# Reading an antibody interface on HPr, swap by swap

An arginine projects from a helix at this binding site, with a hydrophobic patch and an acidic chain end nearby. It belongs to the target, an HPr family phosphocarrier protein from Lachnospiraceae.

Target sequence: MKKESIEILAPEGLHARPAGVIVKEAAKFASEIKLAKGAKEVNAKKLISVLSLGAKKGEVVVLTVEGADEDAAFDKIKTLILEAE

Starting antibody Fv: VH: DVQLQESGPSLVKPSQTLSLTCSVTGDSIDEDTWSWIRKFPGNRLEYMGFVDPLGKTKYNPSLKSRISITRDTSKNQYYLDLNSVTTEDTATYYCANYNDDYWGQGTLVTVSA VL: DIVLTQSPATLSVTPGNSVSLSCRASQSVRKYLHWYQQKSHESPRLLIKYANELDSGIPSRFSGSGSGTDFTLSINSVETEDFGMYFCQQISRRYDTFGGGTKLEIK

Predicted structure:
């Protein structure tokens, strides 16, 4: 299992565009991939779930990845979150 | 595989409402953001708007008083309604998903008396 | 609104030669610009994402460059199947807009 806090840098947060990219890439991995903000934890493979976090610029999300391909999945999804614009 | 298919009338009279349906197969419409785009004679493309998984819409400001995008998740369809059409609304209308590159094949709608 | 101006409007080329198509934005869209190809009677086909990322299944003779306001689509050694319309699209945080298109035709 890999788990890390990541600050949202995207000016509009994880809005429809970056959320969609994250979800599409997450679906390619077998690992369970979760994003949390505060007490709310969601499946990062579901677009409605990621959007429901309402993650805004400057907020911190916790990325949790667990599975056979967790290292590759974690690195990819973390990169997408940090590079979201 | 995700597939999109537009359907609706090919001819609409001025002042009426243009109503189109996009049928989606291979994925649930709950899982993406869905949009409408149109192509005018002369090859100009115009982005019309979208509806997201939370049911929120965003419309091109030039159309905002005339456009409505809705969905029916039980039928896996989403819809375009464009009110008070004129001949300037003659175009090929495409449905597409917002974050992926899937497009329908397009449907030509002519607005003519 | 962000206006995208594509030039030239029409570009005639002999197959085997290389071409570049221009898209200029009225204000910075950073890297948030896509390129599409549309042949007669077909839906638009995504070629390039985020200014320079080749979409899956697109031949490597296509490439994109630029950022901010000035963008280029390059086609190295044009093939006969490449003729048609090319559009740029900005996908910044506001609603998307399209350029007016460039028609690539056989010389």
């Amino acid at each position: 299992m890999k788990k890390e806090s990541i600050e949202i840098l995207a000016p509009e947060g994880l809005h429809a565009r970056p959320a969609g990219v994250i979800v599409k890439e997450a679906a390619k991995f077998a690992s369970e991939i979760k994003l949390a903000k505060g007490a709310k934890e969601v499946n990062a493979k579901k677009l409605i779930s990621v959007l429901s976090l309402g993650a805004k610029k400057g907020e911190v999300v916790v990325l949790t990845v667990e599975g056979a391909d967790e290292d590759a999945a974690f690195d990819k999804i973390k990169t997408l979150i940090l590079e979201a614009e | 595989d995700v597939q999109l298919q537009e359907s609706g009338p090919s001819l609409v009279k001025p002042s009426q409402t243009l109503s189109l349906t996009c049928s989606v197969t291979g994925d649930s419409i709950d899982e993406d953001t869905w949009s409408w785009i149109r192509k005018f004679p002369g090859n100009r493309l115009e982005y019309m708007g979208f509806v997201d998984p939370l049911g929120k819409t965003k419309y091109n400001p030039s159309l905002k008083s005339r456009i409505s995008i809705t969905r029916d998740t039980s039928k896996n369809q989403y819809y375009l309604d464009l009110n008070s059409v004129t001949t300037e609304d003659t175009a090929t209308y495409y449905c597409a998903n917002y974050n992926d590159d899937y497009w329908g094949q397009g449907t030509l709608v002519t607005v003519s008396a | 609104d962000i206006v995208l101006t594509q030039s030239p409007a029409t570009l005639s080329v002999t197959p085997g030669n290389s071409v570049s198509l221009s898209c200029r934005a009225s204000q910075s869209v950073r890297k948030y610009l896509h390129w599409y190809q549309q042949k007669s009677h077909e839906s638009p086909r995504l070629l390039i994402k985020y200014a320079n990322e080749l979409d899956s299944g697109i031949p490597s003779r296509f490439s994109g460059s630029g950022s901010g306001t000035d963008f280029t689509l390059s086609i190295n050694s044009v093939e006969t199947e490449d003729f048609g319309m090319y559009f740029c699209q900005q996908i910044s945080r506001r609603y998307d807009t399209f350029g007016g298109g460039t028609k690539l035709e056989i010389k």

Numbering runs sequentially along each chain, and binder residues are marked heavy or light. At the start, that arginine, target R17, meets heavy Y98, light I91 and light D96. Each mutant is compared with the parent, meaning the best design so far. All structures and outcomes here are computed, not measured.

## Light D96W

Predicted affinity falls far below the parent's after light D96W. The aspartate forms a salt bridge with target R17, whereas the mutant cannot be placed reliably on the target. Tryptophan removes the negative charge and adds bulk, and either could be responsible.

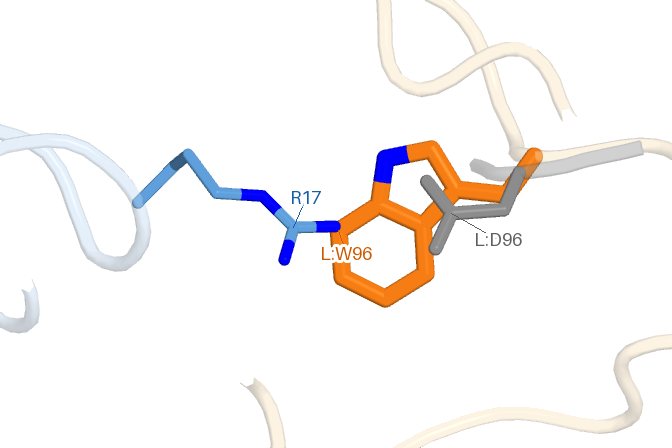
Light D96W laid onto the parent's pose beside target R17, with the old side chain gray, the new one orange and the target's residue blue. Here and below, any dashes link polar atoms that lie close in one sampled model; only those that persist from model to model count as bonds in the text.

## Heavy L54P

The heavy L54P mutant is modelled as a far worse binder than the parent. Leucine rests against target I48 and L51 in the hydrophobic patch. With proline, no dependable binding arrangement emerges, perhaps because its ring has less reach and constrains the loop.

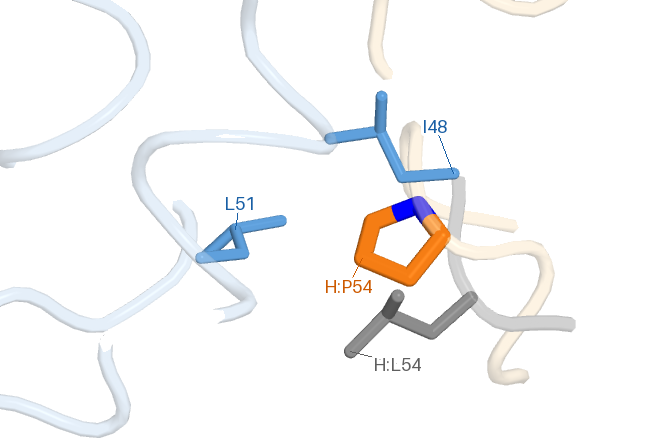
Heavy L54P laid onto the parent's pose, with target I48 and L51.

## Heavy N99R

The affinity computed for heavy N99R trails the parent's by a wide margin. Asparagine only grazes target R17 and G20, and the mutant's placement is uncertain. A long, positive side chain may crowd this spot or repel target R17.

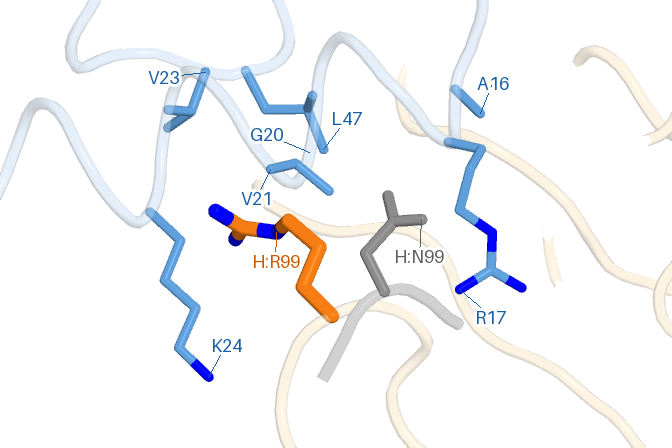
Heavy N99R among target residues including R17, G20 and K24.

## Heavy L54H

Taken on its own, heavy L54H is predicted to strongly disfavor binding. Leucine's packing against target I48 and L51 gives way to an unresolved complex. A polar imidazole ring is plausibly a poor partner for these hydrocarbon side chains.

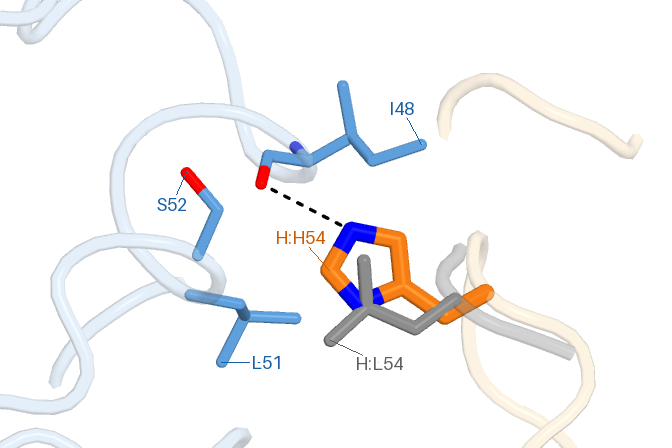
Heavy L54H beside target I48, L51 and S52.

## Heavy T33F and heavy P53M

With heavy T33F and P53M together, expected affinity drops steeply from the parent's. The threonine brushes target A16 and L47, while the proline nestles against target L47, I48 and L51. The mutant has no trustworthy pose. Both swaps add bulk, so crowding is possible, but their effects cannot be separated.

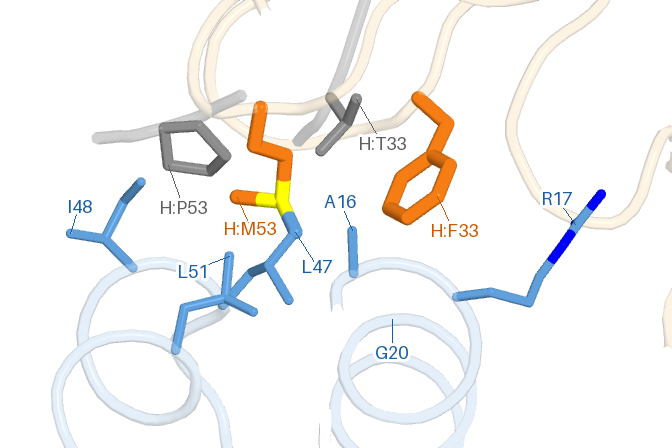
Heavy T33F and P53M with target residues including A16, L47, I48 and L51.

## Heavy Y98R

In the prediction, heavy Y98R looks like a much worse binder than the parent. Tyrosine lies against target A16 and R17 and makes a backbone hydrogen bond to the latter. The mutant's contacts are undetermined, but trading an aromatic ring for a positive charge beside target R17 could replace packing with repulsion.

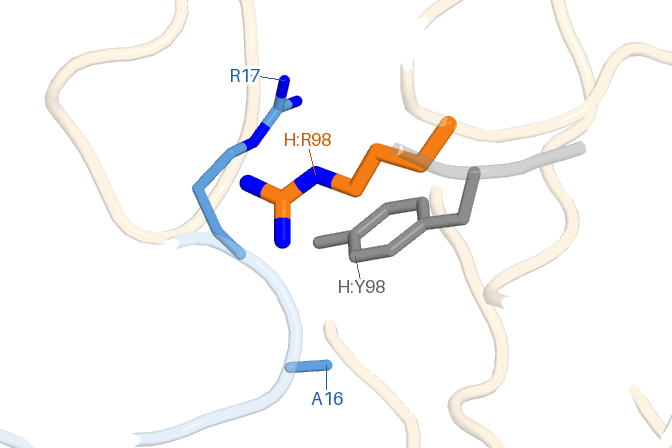
Heavy Y98R next to target A16 and R17.

## Heavy P53I

The modelled affinity with heavy P53I falls far short of the parent's. Proline contacts target L47, I48 and L51, while isoleucine yields no convincing complex. Hydrophobicity alone seems insufficient: the compact ring may fit the patch or hold the loop in shape.

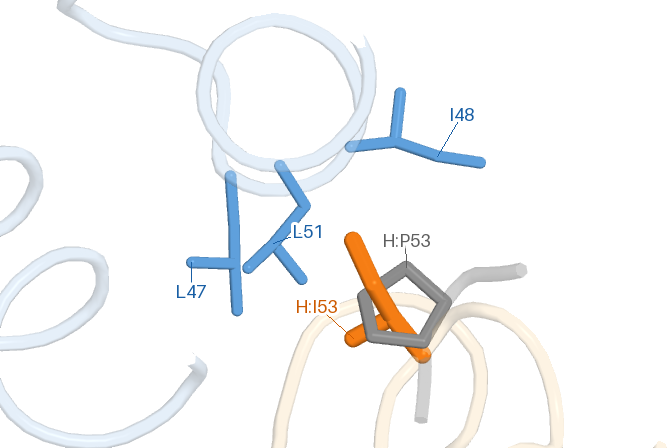
Heavy P53I with target L47, I48 and L51.

## Light S92R

By itself, light S92R is predicted to favor binding. Serine has no lasting contact with the target, whereas arginine lies against target E85 and forms a salt bridge with it. Its length and charge probably suit this terminal glutamate, which light R30 also engages in the starting design. This mutant becomes the parent.

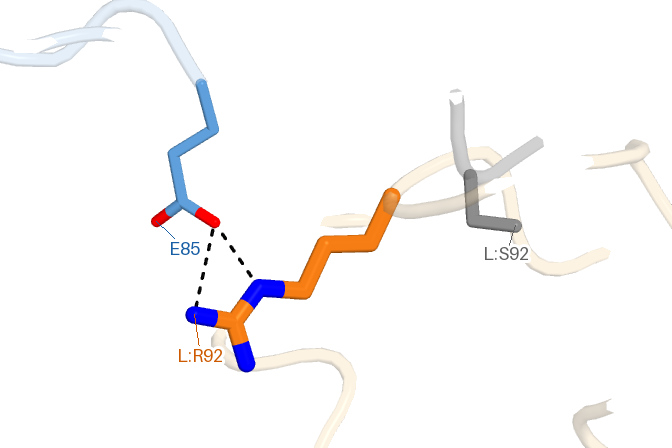
Light S92R beside target E85.

## Light Y32K

Computed affinity rises above the new parent's following light Y32K. In that parent, tyrosine hydrogen-bonds to the backbone of target E83. Lysine instead packs against target E85 and makes a salt bridge there. This apparently outweighs the costs elsewhere: light K31 loses its salt bridge to target E83, and light K49 comes near the like-charged target K24. The swap is carried forward with light S92R.

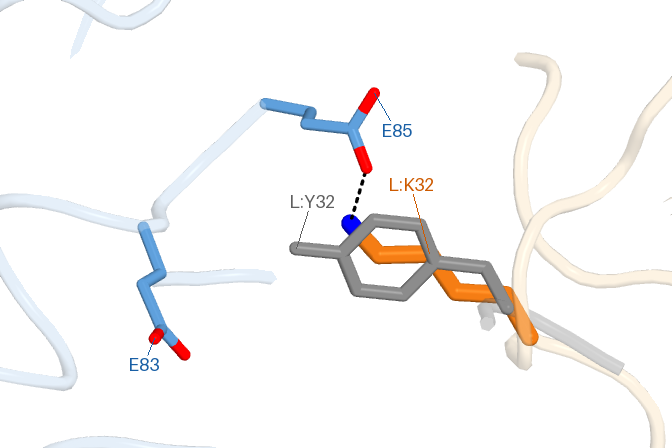
Light Y32K with target E83 and E85.

## Heavy D100E and light R92G

The mutant combining heavy D100E and light R92G is modelled as a worse binder than the parent. Heavy D100 packs and pairs its charge with target K24, and light R92 bridges to target E85. Neither replacement keeps a steady contact, even though glutamate preserves aspartate's charge. Either loss could explain the decline.

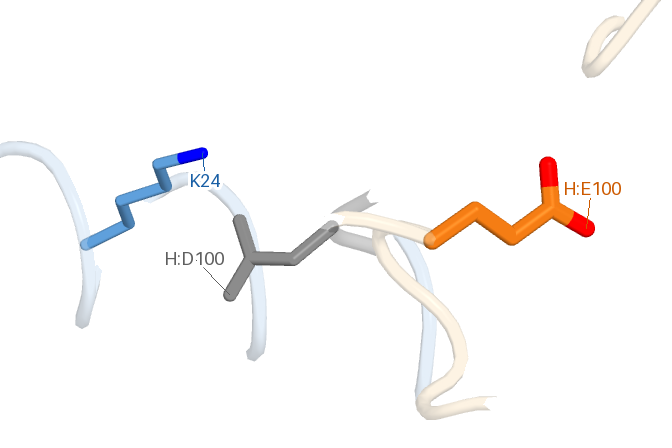
Heavy D100E near target K24.

## Light D96Y

The affinity predicted for light D96Y lags far behind the parent's. The aspartate that pairs with target R17 is gone, and no reliable complex takes shape. Tyrosine thus echoes tryptophan, suggesting that this position needs negative charge, small size or both.

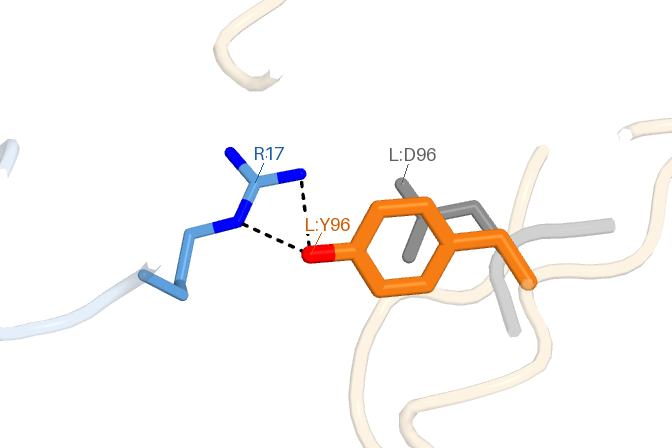
Light D96Y beside target R17.

## Heavy L54W and light R92K

Taken together, heavy L54W and light R92K are expected to strongly disfavor binding. The parent's leucine sits against target I48 and L51, and its arginine pairs with target E85, but the mutant's pose is unsettled. Tryptophan may be too large, or lysine may bridge less well, and this mutant cannot tell us which.

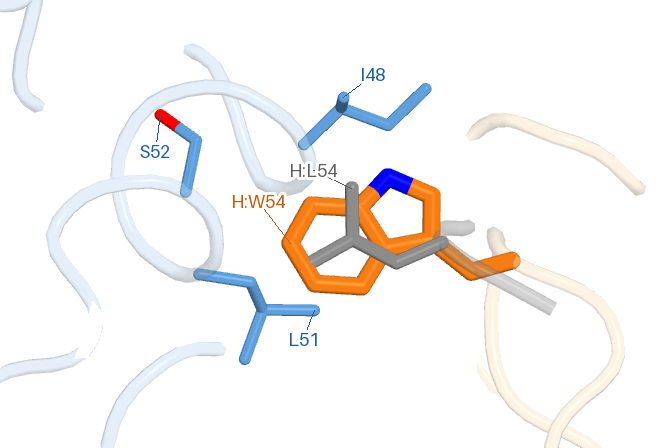
Heavy L54W with target I48, L51 and S52.

## Heavy L54F

Relative to the parent, predicted affinity decreases with heavy L54F. Phenylalanine keeps leucine's contacts with target I48 and L51 and also reaches target S52, but heavy D52 stops packing against target L51. The ring may disturb its neighbor's fit, so touching more of the target need not help.

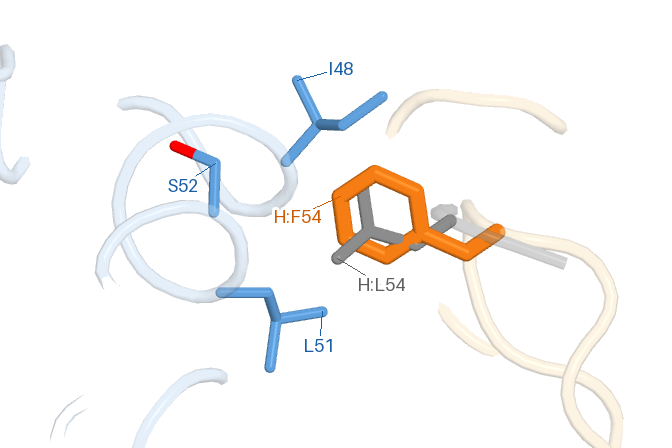
Heavy L54F alongside target I48, L51 and S52.

## Light R92N

The light R92N mutant is computed to bind far less well than the parent. Arginine's salt bridge to target E85 dwindles to a glancing contact from the shorter, neutral asparagine. Light K32 also loses its bridge to that glutamate, which suggests that these interactions support one another.

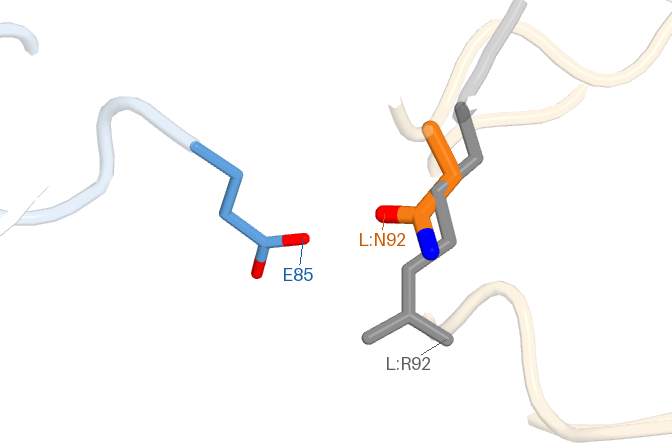
Light R92N near target E85.

## Light R30F and light I91N

The expected affinity with light R30F and I91N trails the parent's. Arginine packs against target E85 and forms a salt bridge, whereas phenylalanine only skims it. Light K32 loses its packing and bridge there too. Asparagine, like the isoleucine before it, lies against target R17. The lost charge pairing is a plausible cause, though neither swap is tested alone.

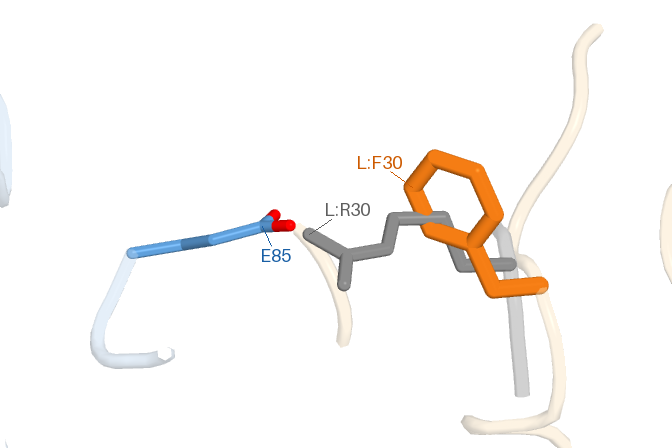
Light R30F beside target E85.

## Heavy E31N and light R93T

As a pair, heavy E31N and light R93T are predicted to favor binding. Heavy E31 gives up a salt bridge with target K46, and the asparagine makes only faint contact with target L47. Light position 93 has no steady target contact before or after, and light K32 loses its packing against target E85. These contacts do not explain the gain, and neither swap can take the credit alone. Both join the parent.

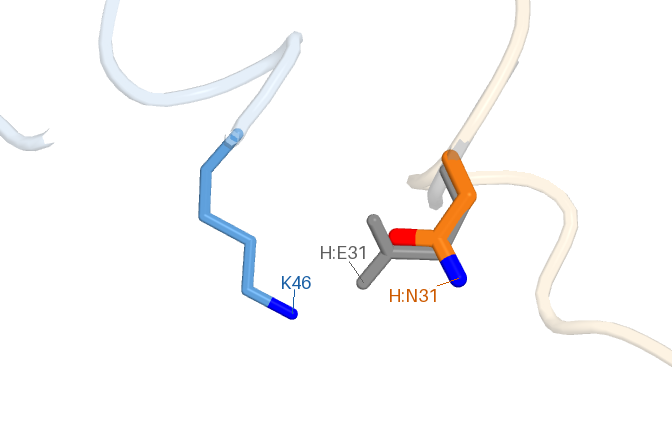
Heavy E31N with target K46.

## Heavy D32I

Modelled affinity drops sharply from the updated parent's after heavy D32I. Aspartate and isoleucine both merely brush target L47, so the contacts leave this result unexplained. The aspartate might help shape its own loop.

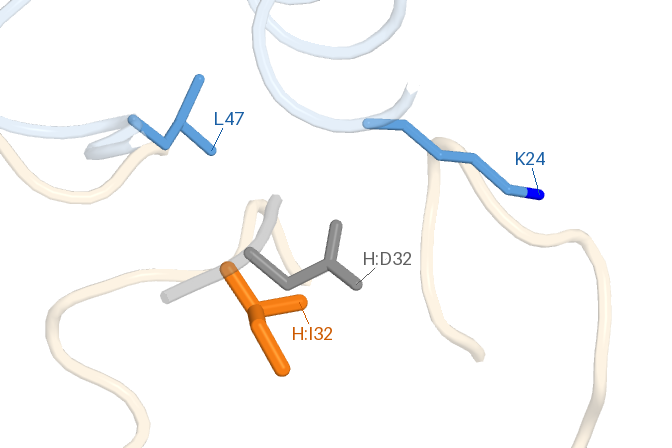
Heavy D32I with target K24 and L47.

## Heavy T33H

The heavy T33H mutant is predicted to be a far poorer binder than the parent. Threonine now sits against target A16, while histidine leaves the complex without a credible pose. Limited room for a ring would fit both this result and the earlier mutant containing heavy T33F.

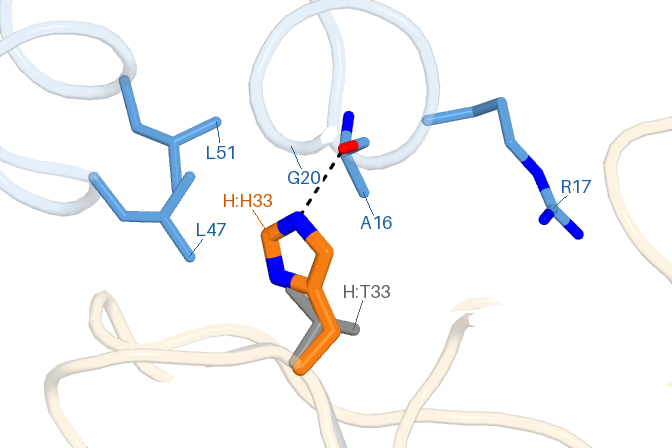
Heavy T33H among target residues including A16, R17 and L47.

## The final design

The best design carries heavy E31N with light Y32K, S92R and R93T. It is predicted to bind far better than the starting Fv, and its interface is modelled with moderate confidence.

Final sequence: VH: DVQLQESGPSLVKPSQTLSLTCSVTGDSIDNDTWSWIRKFPGNRLEYMGFVDPLGKTKYNPSLKSRISITRDTSKNQYYLDLNSVTTEDTATYYCANYNDDYWGQGTLVTVSA VL: DIVLTQSPATLSVTPGNSVSLSCRASQSVRKKLHWYQQKSHESPRLLIKYANELDSGIPSRFSGSGSGTDFTLSINSVETEDFGMYFCQQIRTRYDTFGGGTKLEIK

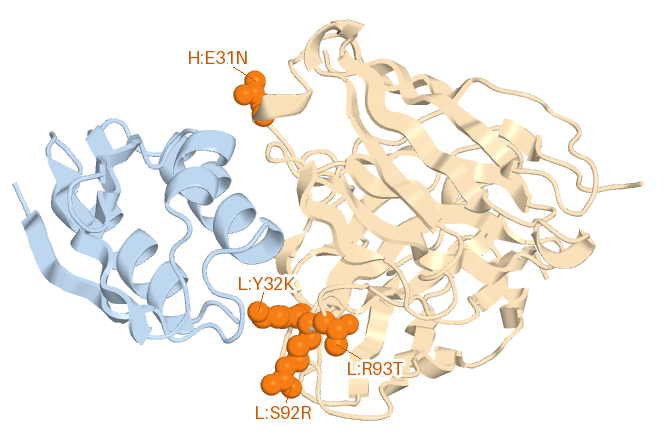
The final complex, with the target pale blue, the binder pale orange and side chains that differ from the start as orange spheres.

## What this target wants from a binder

Around target R17, the predictions favor a small acidic partner at light D96 and aromatic packing from heavy Y98, with light I91 alongside. At target E85, they favor long, positive side chains: light R30, K32 and R92 all form salt bridges there, and single swaps support the last two. Light R94 also bridges to target E12 and hydrogen-bonds to target H15, though no mutant tests it.

On the patch formed by target L47, I48 and L51, the predictions favor compact nonpolar shapes, specifically heavy P53 and L54, with heavy D52 packing beside them. Target A16 is met by the small heavy T33 and the untested heavy F50. Heavy D32 is worth keeping despite its slight contact.

The computed outcomes argue against aromatic rings at light 96, heavy 33 or heavy 54, proline at heavy 54, and isoleucine at heavy 53. They also discourage arginine at heavy 98 or 99, close to target R17, and the removal of positive charge around target E85.